# Tuning a nanobody against Achromobacter Cas2

The starting design is a 119-residue nanobody that meets its target, the CRISPR-associated endonuclease Cas2 from Achromobacter, with CDR2, CDR3 and part of its framework. All structures and binding effects here are computational predictions, and none is a measurement.

Target: MAHYFIAYDLTNASQERYQELEDLIESLGTSVHLQYSVFYLRSNMELKALRDTIGTKINKNEKLMVIDAKNCIGKGHGNDWDTLLAVWKRP

Starting nanobody: QVQLQESGGGLVQAGGSLRLSCAASGTTSSFYTMGWYRQAPGKQREWVAGIHGNGDIIYADFVKGRFTISRDNAKNTVFLQMNSLKPEDTAVYYCNRPGPPGRFGYDPWGKGTQVTVSS

Here is the predicted structure of the unmutated complex.
């Protein structure tokens, strides 16, 4: 199981497009929605497979980044950070 | 437009049980995460348990097997079964979808449901 962060920029996207992307990310593993366009995701999927799968919802002039993380520190997320730590430390 | 309503709280003696309910209206049922939180007077709100969109369930360490979160998708309802209740579990309990505020077009927090555990 690897720890990923997913960051994206959509351009003039509807609420429906944001919801579709969010639902997709949540289906790929155990996730926490940390910031408007940033997710934490714990998943068995390979880095490239995640980028390719999520990328099907990213248009030509939009951006996607998938980060394989060894550690992380945050500020300001409140209870969402508690949830992230609980997911992170699972066996 | 998702609206969440907590219910099932009450007064119970230590060692007792309560089952909390979180009813969601206007929501789609797939691939969303829900959490239970609690806040005692004068304390910060703390996360208790979560059921994630992929079906994973996670508990805060202090739960120690005493609480069970579950979901009934047919009724759009999430439950928190609380057993072996202790006075320190006294708090207002809330359900909420975690994440940045405002994206889903509803108030982040409801009124909650009071749980009071007497010794």
């Amino acid at each position: 199981m690897a720890h990923y962060f997913i960051a994206y920029d959509l351009t003039n996207a509807s609420q429906e497009r944001y919801q579709e992307l969010e639902d997709l990310i949540e289906s790929l593993g155990t996730s926490v929605h940390l910031q408007y366009s940033v997710f934490y995701l714990r998943s068995n999927m390979e880095l490239k497979a995640l980028r390719d799968t999520i990328g099907t919802k990213i248009n030509k002039n939009e951006k996607l980044m998938v980060i394989d993380a060894k550690n992380c520190i945050g500020k300001g997320h409140g209870n969402d950070w508690d949830t992230l730590l609980a997911v992170w430390k699972r066996p | 437009q998702v609206q969440l309503q907590e219910s099932g709280g009450g007064l119970v003696q230590a060692g007792g049980s309560l089952r909390l309910s979180c009813a969601a209206s206007g929501t789609t049922s797939s691939f969303y995460t829900m959490g239970w939180y609690r806040q005692a007077p004068g304390k910060q709100r703390e996360w208790v348990a979560g059921i994630h969109g992929n079906g994973d369930i996670i508990y805060a360490d202090f739960v120690k097997g005493r609480f069970t979160i579950s979901r009934d998708n047919a009724k759009n309802t999430v439950f928190l079964q609380m057993n072996s209740l202790k006075p320190e579990d006294t708090a207002v309990y809330y359900c909420n979808r975690p994440g940045p505020p405002g994206r889903f077009g509803y108030d982040p927090w409801g009124k909650g449901t009071q749980v009071t555990v007497s010794s």

Numbering runs sequentially along each chain rather than following an antibody scheme. In CDR2, H52, N54 and D56 gather around target G29, T30 and S31. Framework residues Y37, R45, W47 and D61 lie along the target's helical stretch from N79 to K89. In CDR3, P100 rests on target H33, Q35 and Y36, while R97 and R103 pair with target E26 and E22.

Each candidate is compared with its parent, the best design so far.

## 1. How does N54->T/P98->R alter the interaction?

The predicted interaction is greatly diminished. In CDR2, N54 hydrogen-bonds to target T30 and the backbone of G29, while P98 in CDR3 only grazes target D80. Threonine may be too short to replace asparagine's amide, but the candidate has no reliable placement on the target, and either substitution could be responsible.

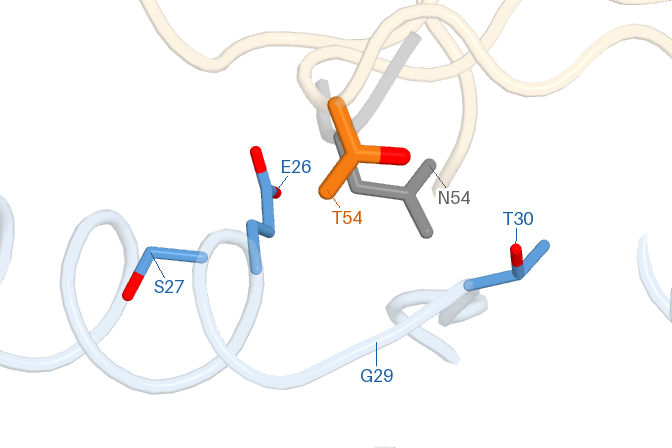
N54->T near target G29 and T30, with the old side chain gray, the new one orange and target residues blue. Here and below, any dashes link polar atoms that lie close in one sampled model; the text follows the consensus of the predictions, so the two can differ.

## 2. Is H52->I worth synthesizing for tighter binding?

No, it is predicted to bind far worse. This CDR2 histidine lies against target T30 and hydrogen-bonds to the backbone of S31. With isoleucine, no convincing complex emerges. A branched hydrocarbon cannot make that bond, which suggests the polar ring helps anchor the loop.

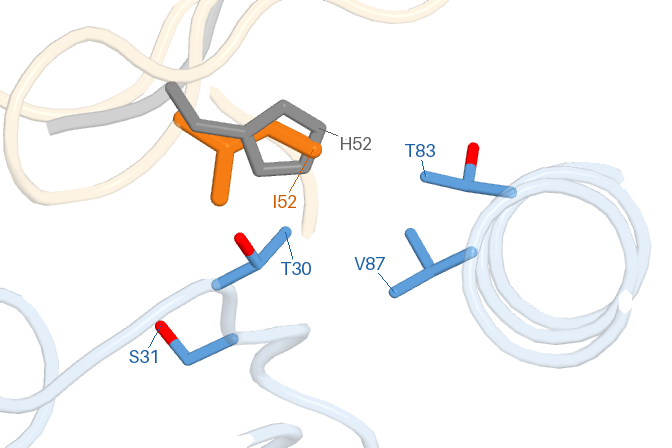
H52->I beside target T30, S31, T83 and V87.

## 3. Is F31->Y/F104->W better, worse or a tie?

It is a predicted tie. In CDR1, Y31 settles against target D23, which phenylalanine only brushed. In CDR3, W104 leans on target Q15, whereas F104 skimmed Q19. Both larger rings find some surface, apparently to little benefit.

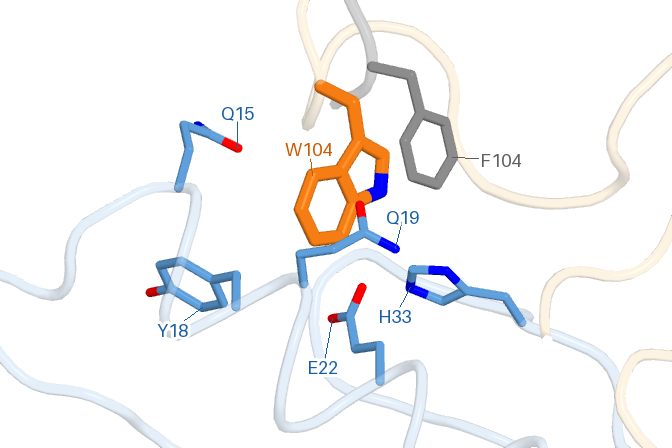
F104->W among target Q15, Y18, Q19 and E22.

## 4. Should Y32->H/R103->H enhance or reduce affinity?

It is expected to reduce affinity sharply. Y32 in CDR1 hardly reaches target E26, but R103 forms a salt bridge with target E22, lies against Y18 and Y36, and hydrogen-bonds to the Y36 backbone. The candidate finds no dependable binding position. Losing arginine's reach and charge is the likelier cause, though it is not tested alone.

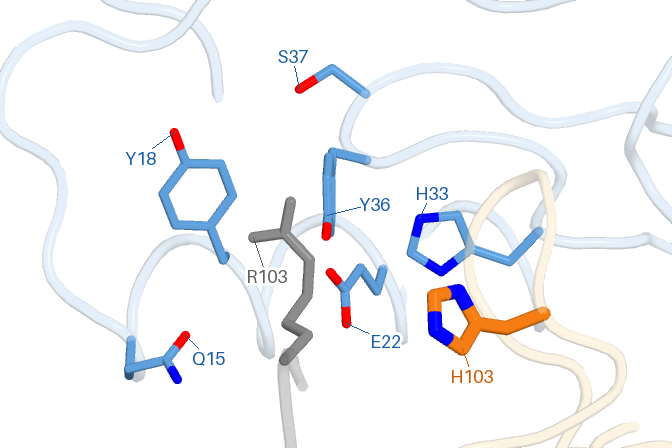
R103->H, laid onto the earlier design's pose, near target Y18, E22 and Y36.

## 5. What consequence does I58->D/P98->R have for binding?

Predicted binding becomes weaker. In CDR2, position 58 trades packing against target A86, V87 and R90 for a salt bridge with R90, and neighboring I57 gains a backbone hydrogen bond to R90. R98 pairs with target D80 and hydrogen-bonds to T83.

However, the backbone bonds from R45 and G99 to target N79 and D80 disappear, as does R97's salt bridge. The new charges seem to come at the expense of existing contacts.

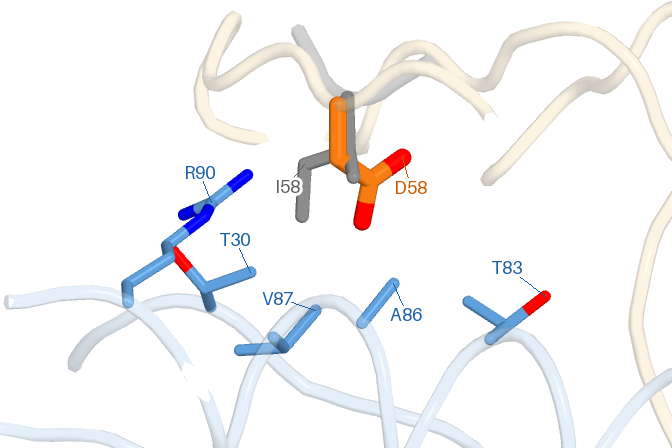
I58->D facing target A86, V87 and R90.

## 6. What does S30->K/P100->V do to the interaction?

The modelled interaction is diminished. In CDR1, S30 glances off target D23, and lysine finds no lasting partner. V100 still rests on target Q35 and Y36, and swaps packing on H33 for a bond between backbones. The contacts explain little, though proline's rigidity may be missed.

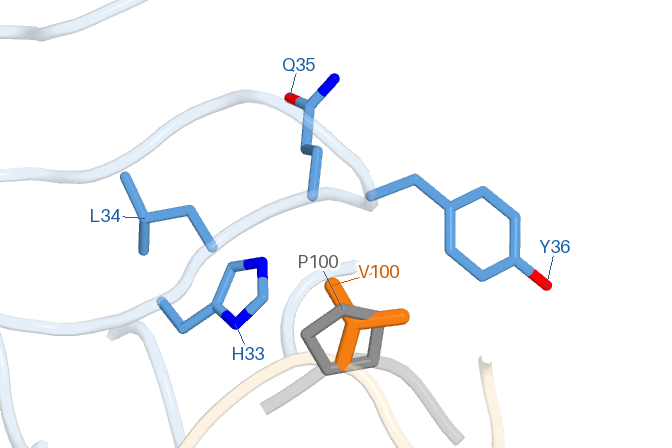
P100->V against target H33, Q35 and Y36.

## 7. Would F31->Y/R103->K be worth making?

No, the prediction is for weaker binding. Y31 packs against target D23 and S27, but K103 loses arginine's salt bridge and hydrogen bonds, keeping just a faint touch on target Y36. Since F31->Y was tolerated in candidate 3, lysine is the main suspect. Charge alone apparently cannot replace arginine's flat, hydrogen-bonding tip.

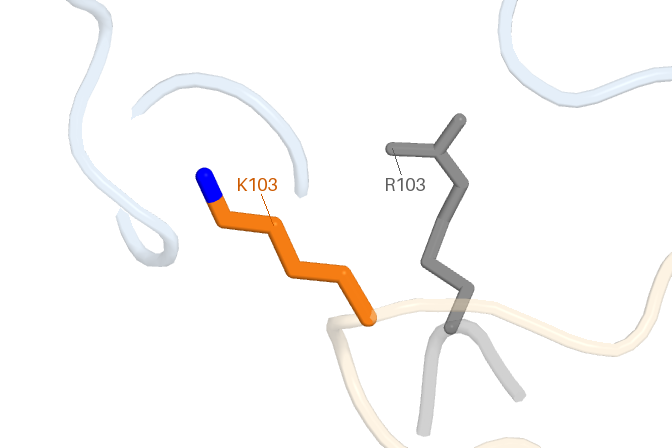
R103->K, with the old binder laid onto the new pose and no target residue near enough to draw.

## 8. Does R97->K/G102->S come out better, worse or tied?

It comes out better in the prediction, and becomes the parent. K97 keeps the salt bridge with target E26, while S102, also in CDR3, lightly touches target Y36 where glycine had no steady contact. These small differences do not explain the gain, although serine might restrain the loop.

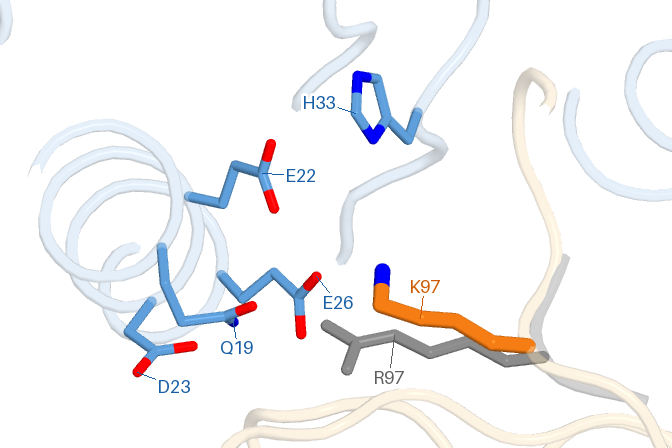
R97->K near target E22, D23 and E26.

## 9. Is Y32->R/P101->D likely to raise or lower affinity?

It is expected to raise affinity, and both substitutions carry forward. R32 grazes target Q19 as well as E26, and D101 in CDR3 brushes target Y36 much as proline does in the parent. R103 recovers its salt bridge with target E22, which the parent lacks. A positive charge near this acidic helix plausibly helps, but neither substitution can claim sole credit.

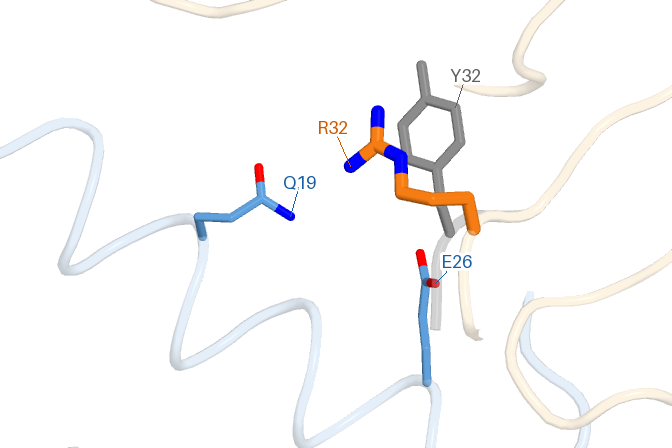
Y32->R beside target Q19 and E26.

## 10. What follows for binding from D56->N/F104->W?

Predicted binding becomes much weaker. N56 keeps the hydrogen bond to target T30 but loses the packing there and the salt bridge with R90. W104 covers target Q15 and Y18, giving up phenylalanine's contact with S14. Tryptophan was tolerated in candidate 3, so the missing negative charge looks more suspicious, although the parent has since changed.

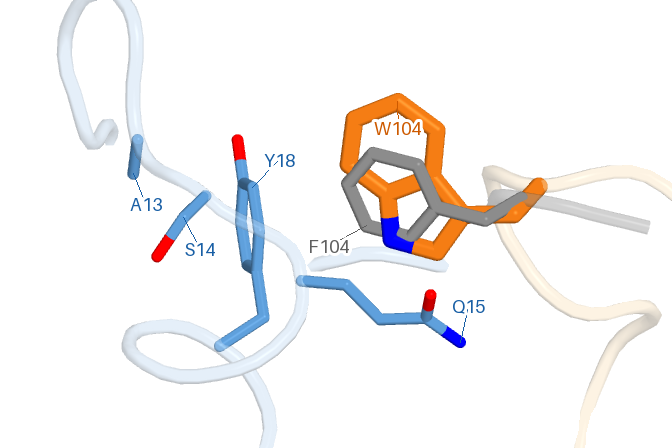
F104->W alongside target S14, Q15 and Y18.

## 11. How does R103->N/F104->P affect the interaction?

The computed interaction is diminished. N103 only skims target Y36, abandoning arginine's contacts with Y8, Y18 and E22. P104 has no steady contact where phenylalanine covered target S14, Q15 and Y18. Both replacements are probably too short to span this surface.

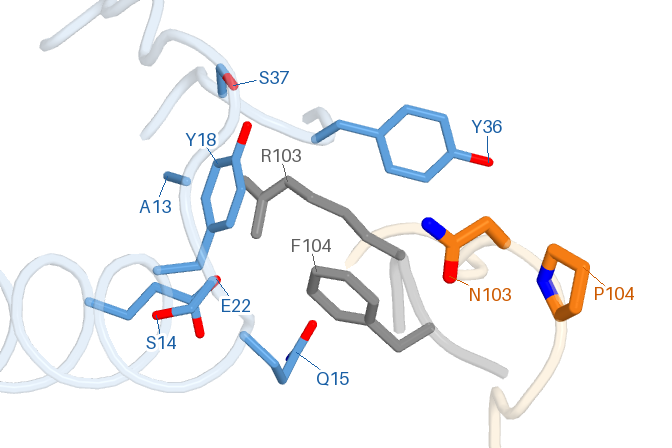
R103->N/F104->P near target S14, Q15, Y18, E22 and Y36.

## 12. Does Y59->M/R103->H merit synthesis?

No, it is expected to bind worse. Position 59 in CDR2 loses a marginal touch on target A86. H103 still packs against target Y18 and Y36, but without arginine's salt bridge or hydrogen bonds, suggesting that packing alone is insufficient. Elsewhere, W47 gains a backbone bond to target N79, and N54 loses its bond to G29.

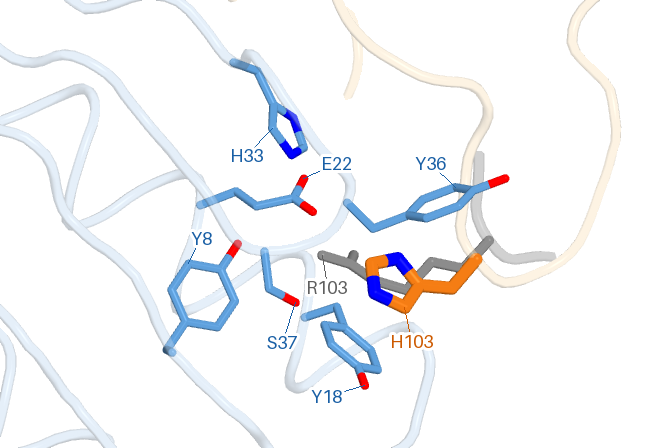
R103->H among target Y8, Y18, E22 and Y36.

## 13. Is F31->Y/P98->I a win, a loss or a draw?

The prediction is a draw, so the parent stays. Y31 drops phenylalanine's faint contact with target E26, while I98 packs against target T83. R32 also gains a salt bridge with target D23, and S29 a backbone bond to Q19. Why these additions bring no benefit is unclear.

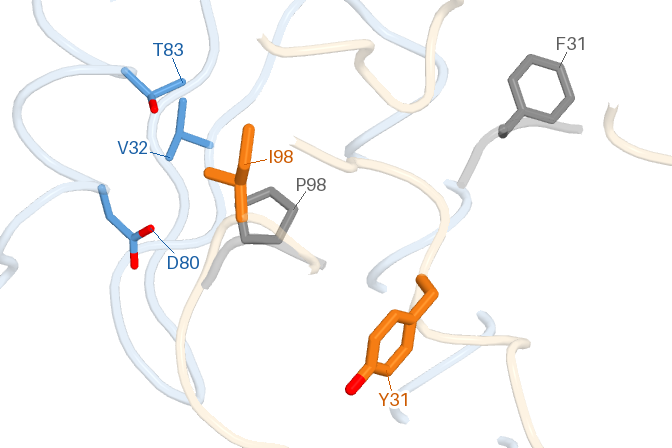
P98->I/F31->Y with target V32, D80 and T83.

## 14. Should G99->N/P100->A help or hurt affinity?

It is expected to hurt. In CDR3, N99 hydrogen-bonds to target H33 in place of glycine's backbone bond to D80, and A100 shifts its packing from target Y36 to L34. D101 ends up close to the like-charged target E22, and R103 loses its salt bridge there. The glycine and proline may together set the loop's shape.

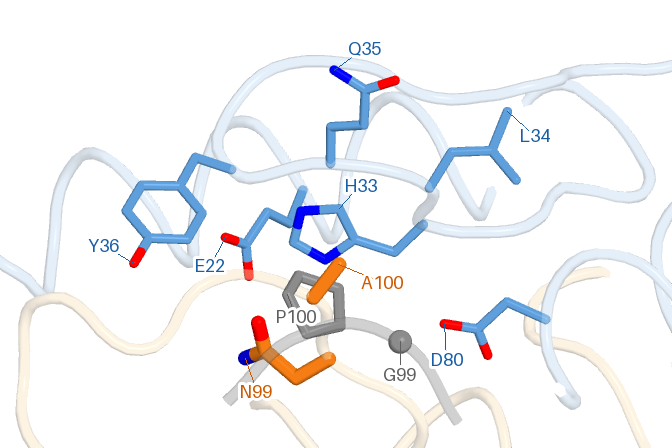
G99->N/P100->A near target E22, H33, L34, Y36 and D80.

## 15. What consequence does I58->T have?

Predicted binding becomes much stronger, making this the new parent. Isoleucine presses on target A86, V87 and R90, whereas threonine touches them and T83 only lightly. The gains appear elsewhere: I57's backbone bonds to target R90, W47 hydrogen-bonds to T83, and R32 pairs with D23.

A smaller side chain may let the nanobody seat more closely. Aspartate also allowed the I57 bond in candidate 5, but brought a charge and came with P98->R.

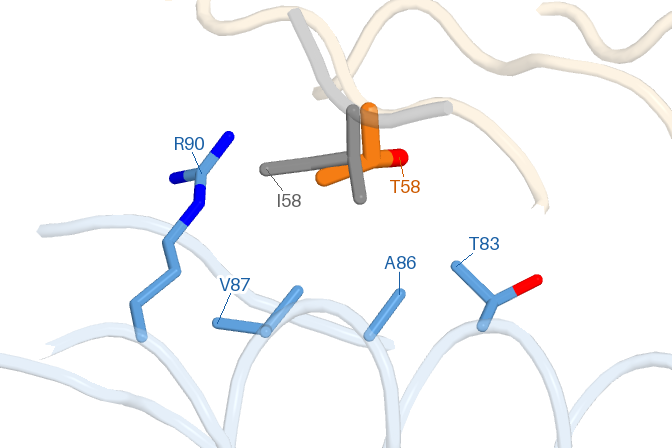
I58->T facing target T83, A86, V87 and R90.

## 16. How does N54->D/R103->Y change the interaction?

The predicted interaction is diminished. D54 hydrogen-bonds to target T30 and its backbone but loses the G29 bond, perhaps because aspartate cannot donate one. Y103 packs against target H33 and Y36 and hydrogen-bonds to E22, yet gives up the salt bridge and the bonds to Y36 and S37. Either loss could matter.

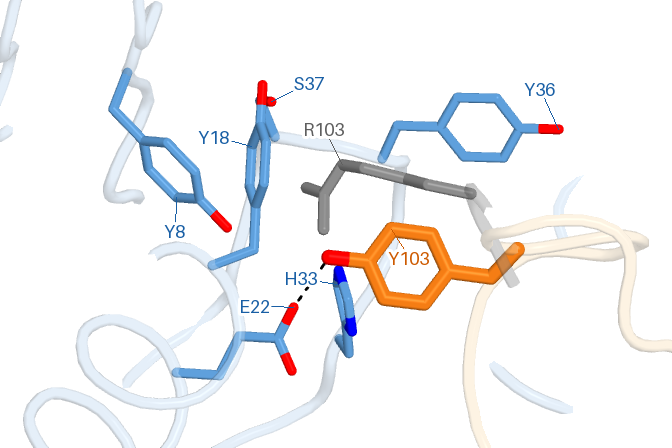
R103->Y among target Y18, E22, H33 and Y36.

## 17. Is R32->Y/P100->F worth making for a tighter binder?

No, it is predicted to bind far worse. Y32 forfeits arginine's salt bridges with target D23 and E26. F100 leaves proline's seat on target H33 and Q35 and merely grazes Y36, while R103 loses its bonds to E22 and Y36. Lost charge and a bulky ring displacing CDR3 may both contribute.

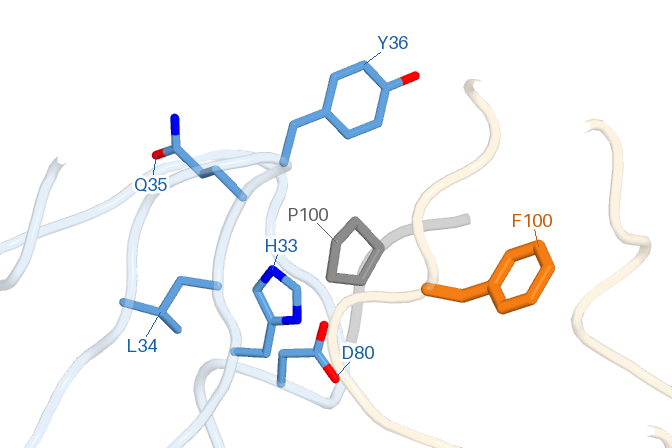
P100->F near target H33, Q35 and Y36.

## What this target wants

The best design is candidate 15, carrying Y32->R/I58->T/R97->K/P101->D/G102->S. It is predicted to bind far better than the start, with a confidently modelled interface.

Final nanobody: QVQLQESGGGLVQAGGSLRLSCAASGTTSSFRTMGWYRQAPGKQREWVAGIHGNGDITYADFVKGRFTISRDNAKNTVFLQMNSLKPEDTAVYYCNKPGPDSRFGYDPWGKGTQVTVSS

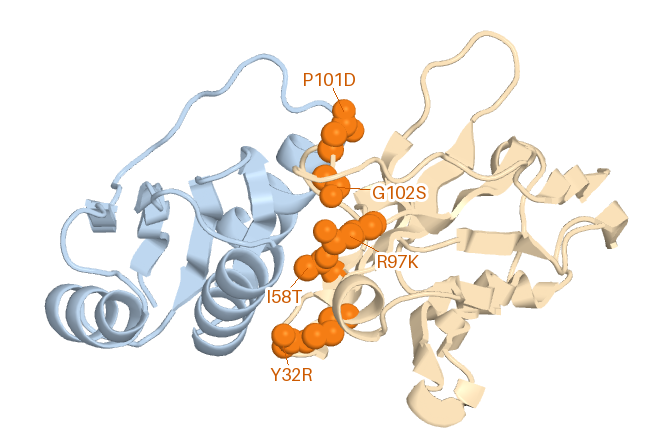
The final complex, with the target pale blue, the binder pale orange and side chains that differ from the start as orange spheres.

The predictions favor positive charge facing the target's acidic helix: R32 toward D23 and E26, and R103 toward E22 and the nearby tyrosines. Every candidate replacing R103 fares worse, though each carries another substitution. In the rest of CDR3, they favor G99 and P100 against target D80 and the H33 to Y36 stretch, and an aromatic ring at 104.

In CDR2, they favor polar H52 and N54 around target G29 to S31, a negative D56 for target R90, and small, neutral threonine at 58, with framework W47 lying along the neighboring helix. They offer no reward for tyrosine at 31, and argue against isoleucine at 52, arginine at 98 and replacing the proline at 100.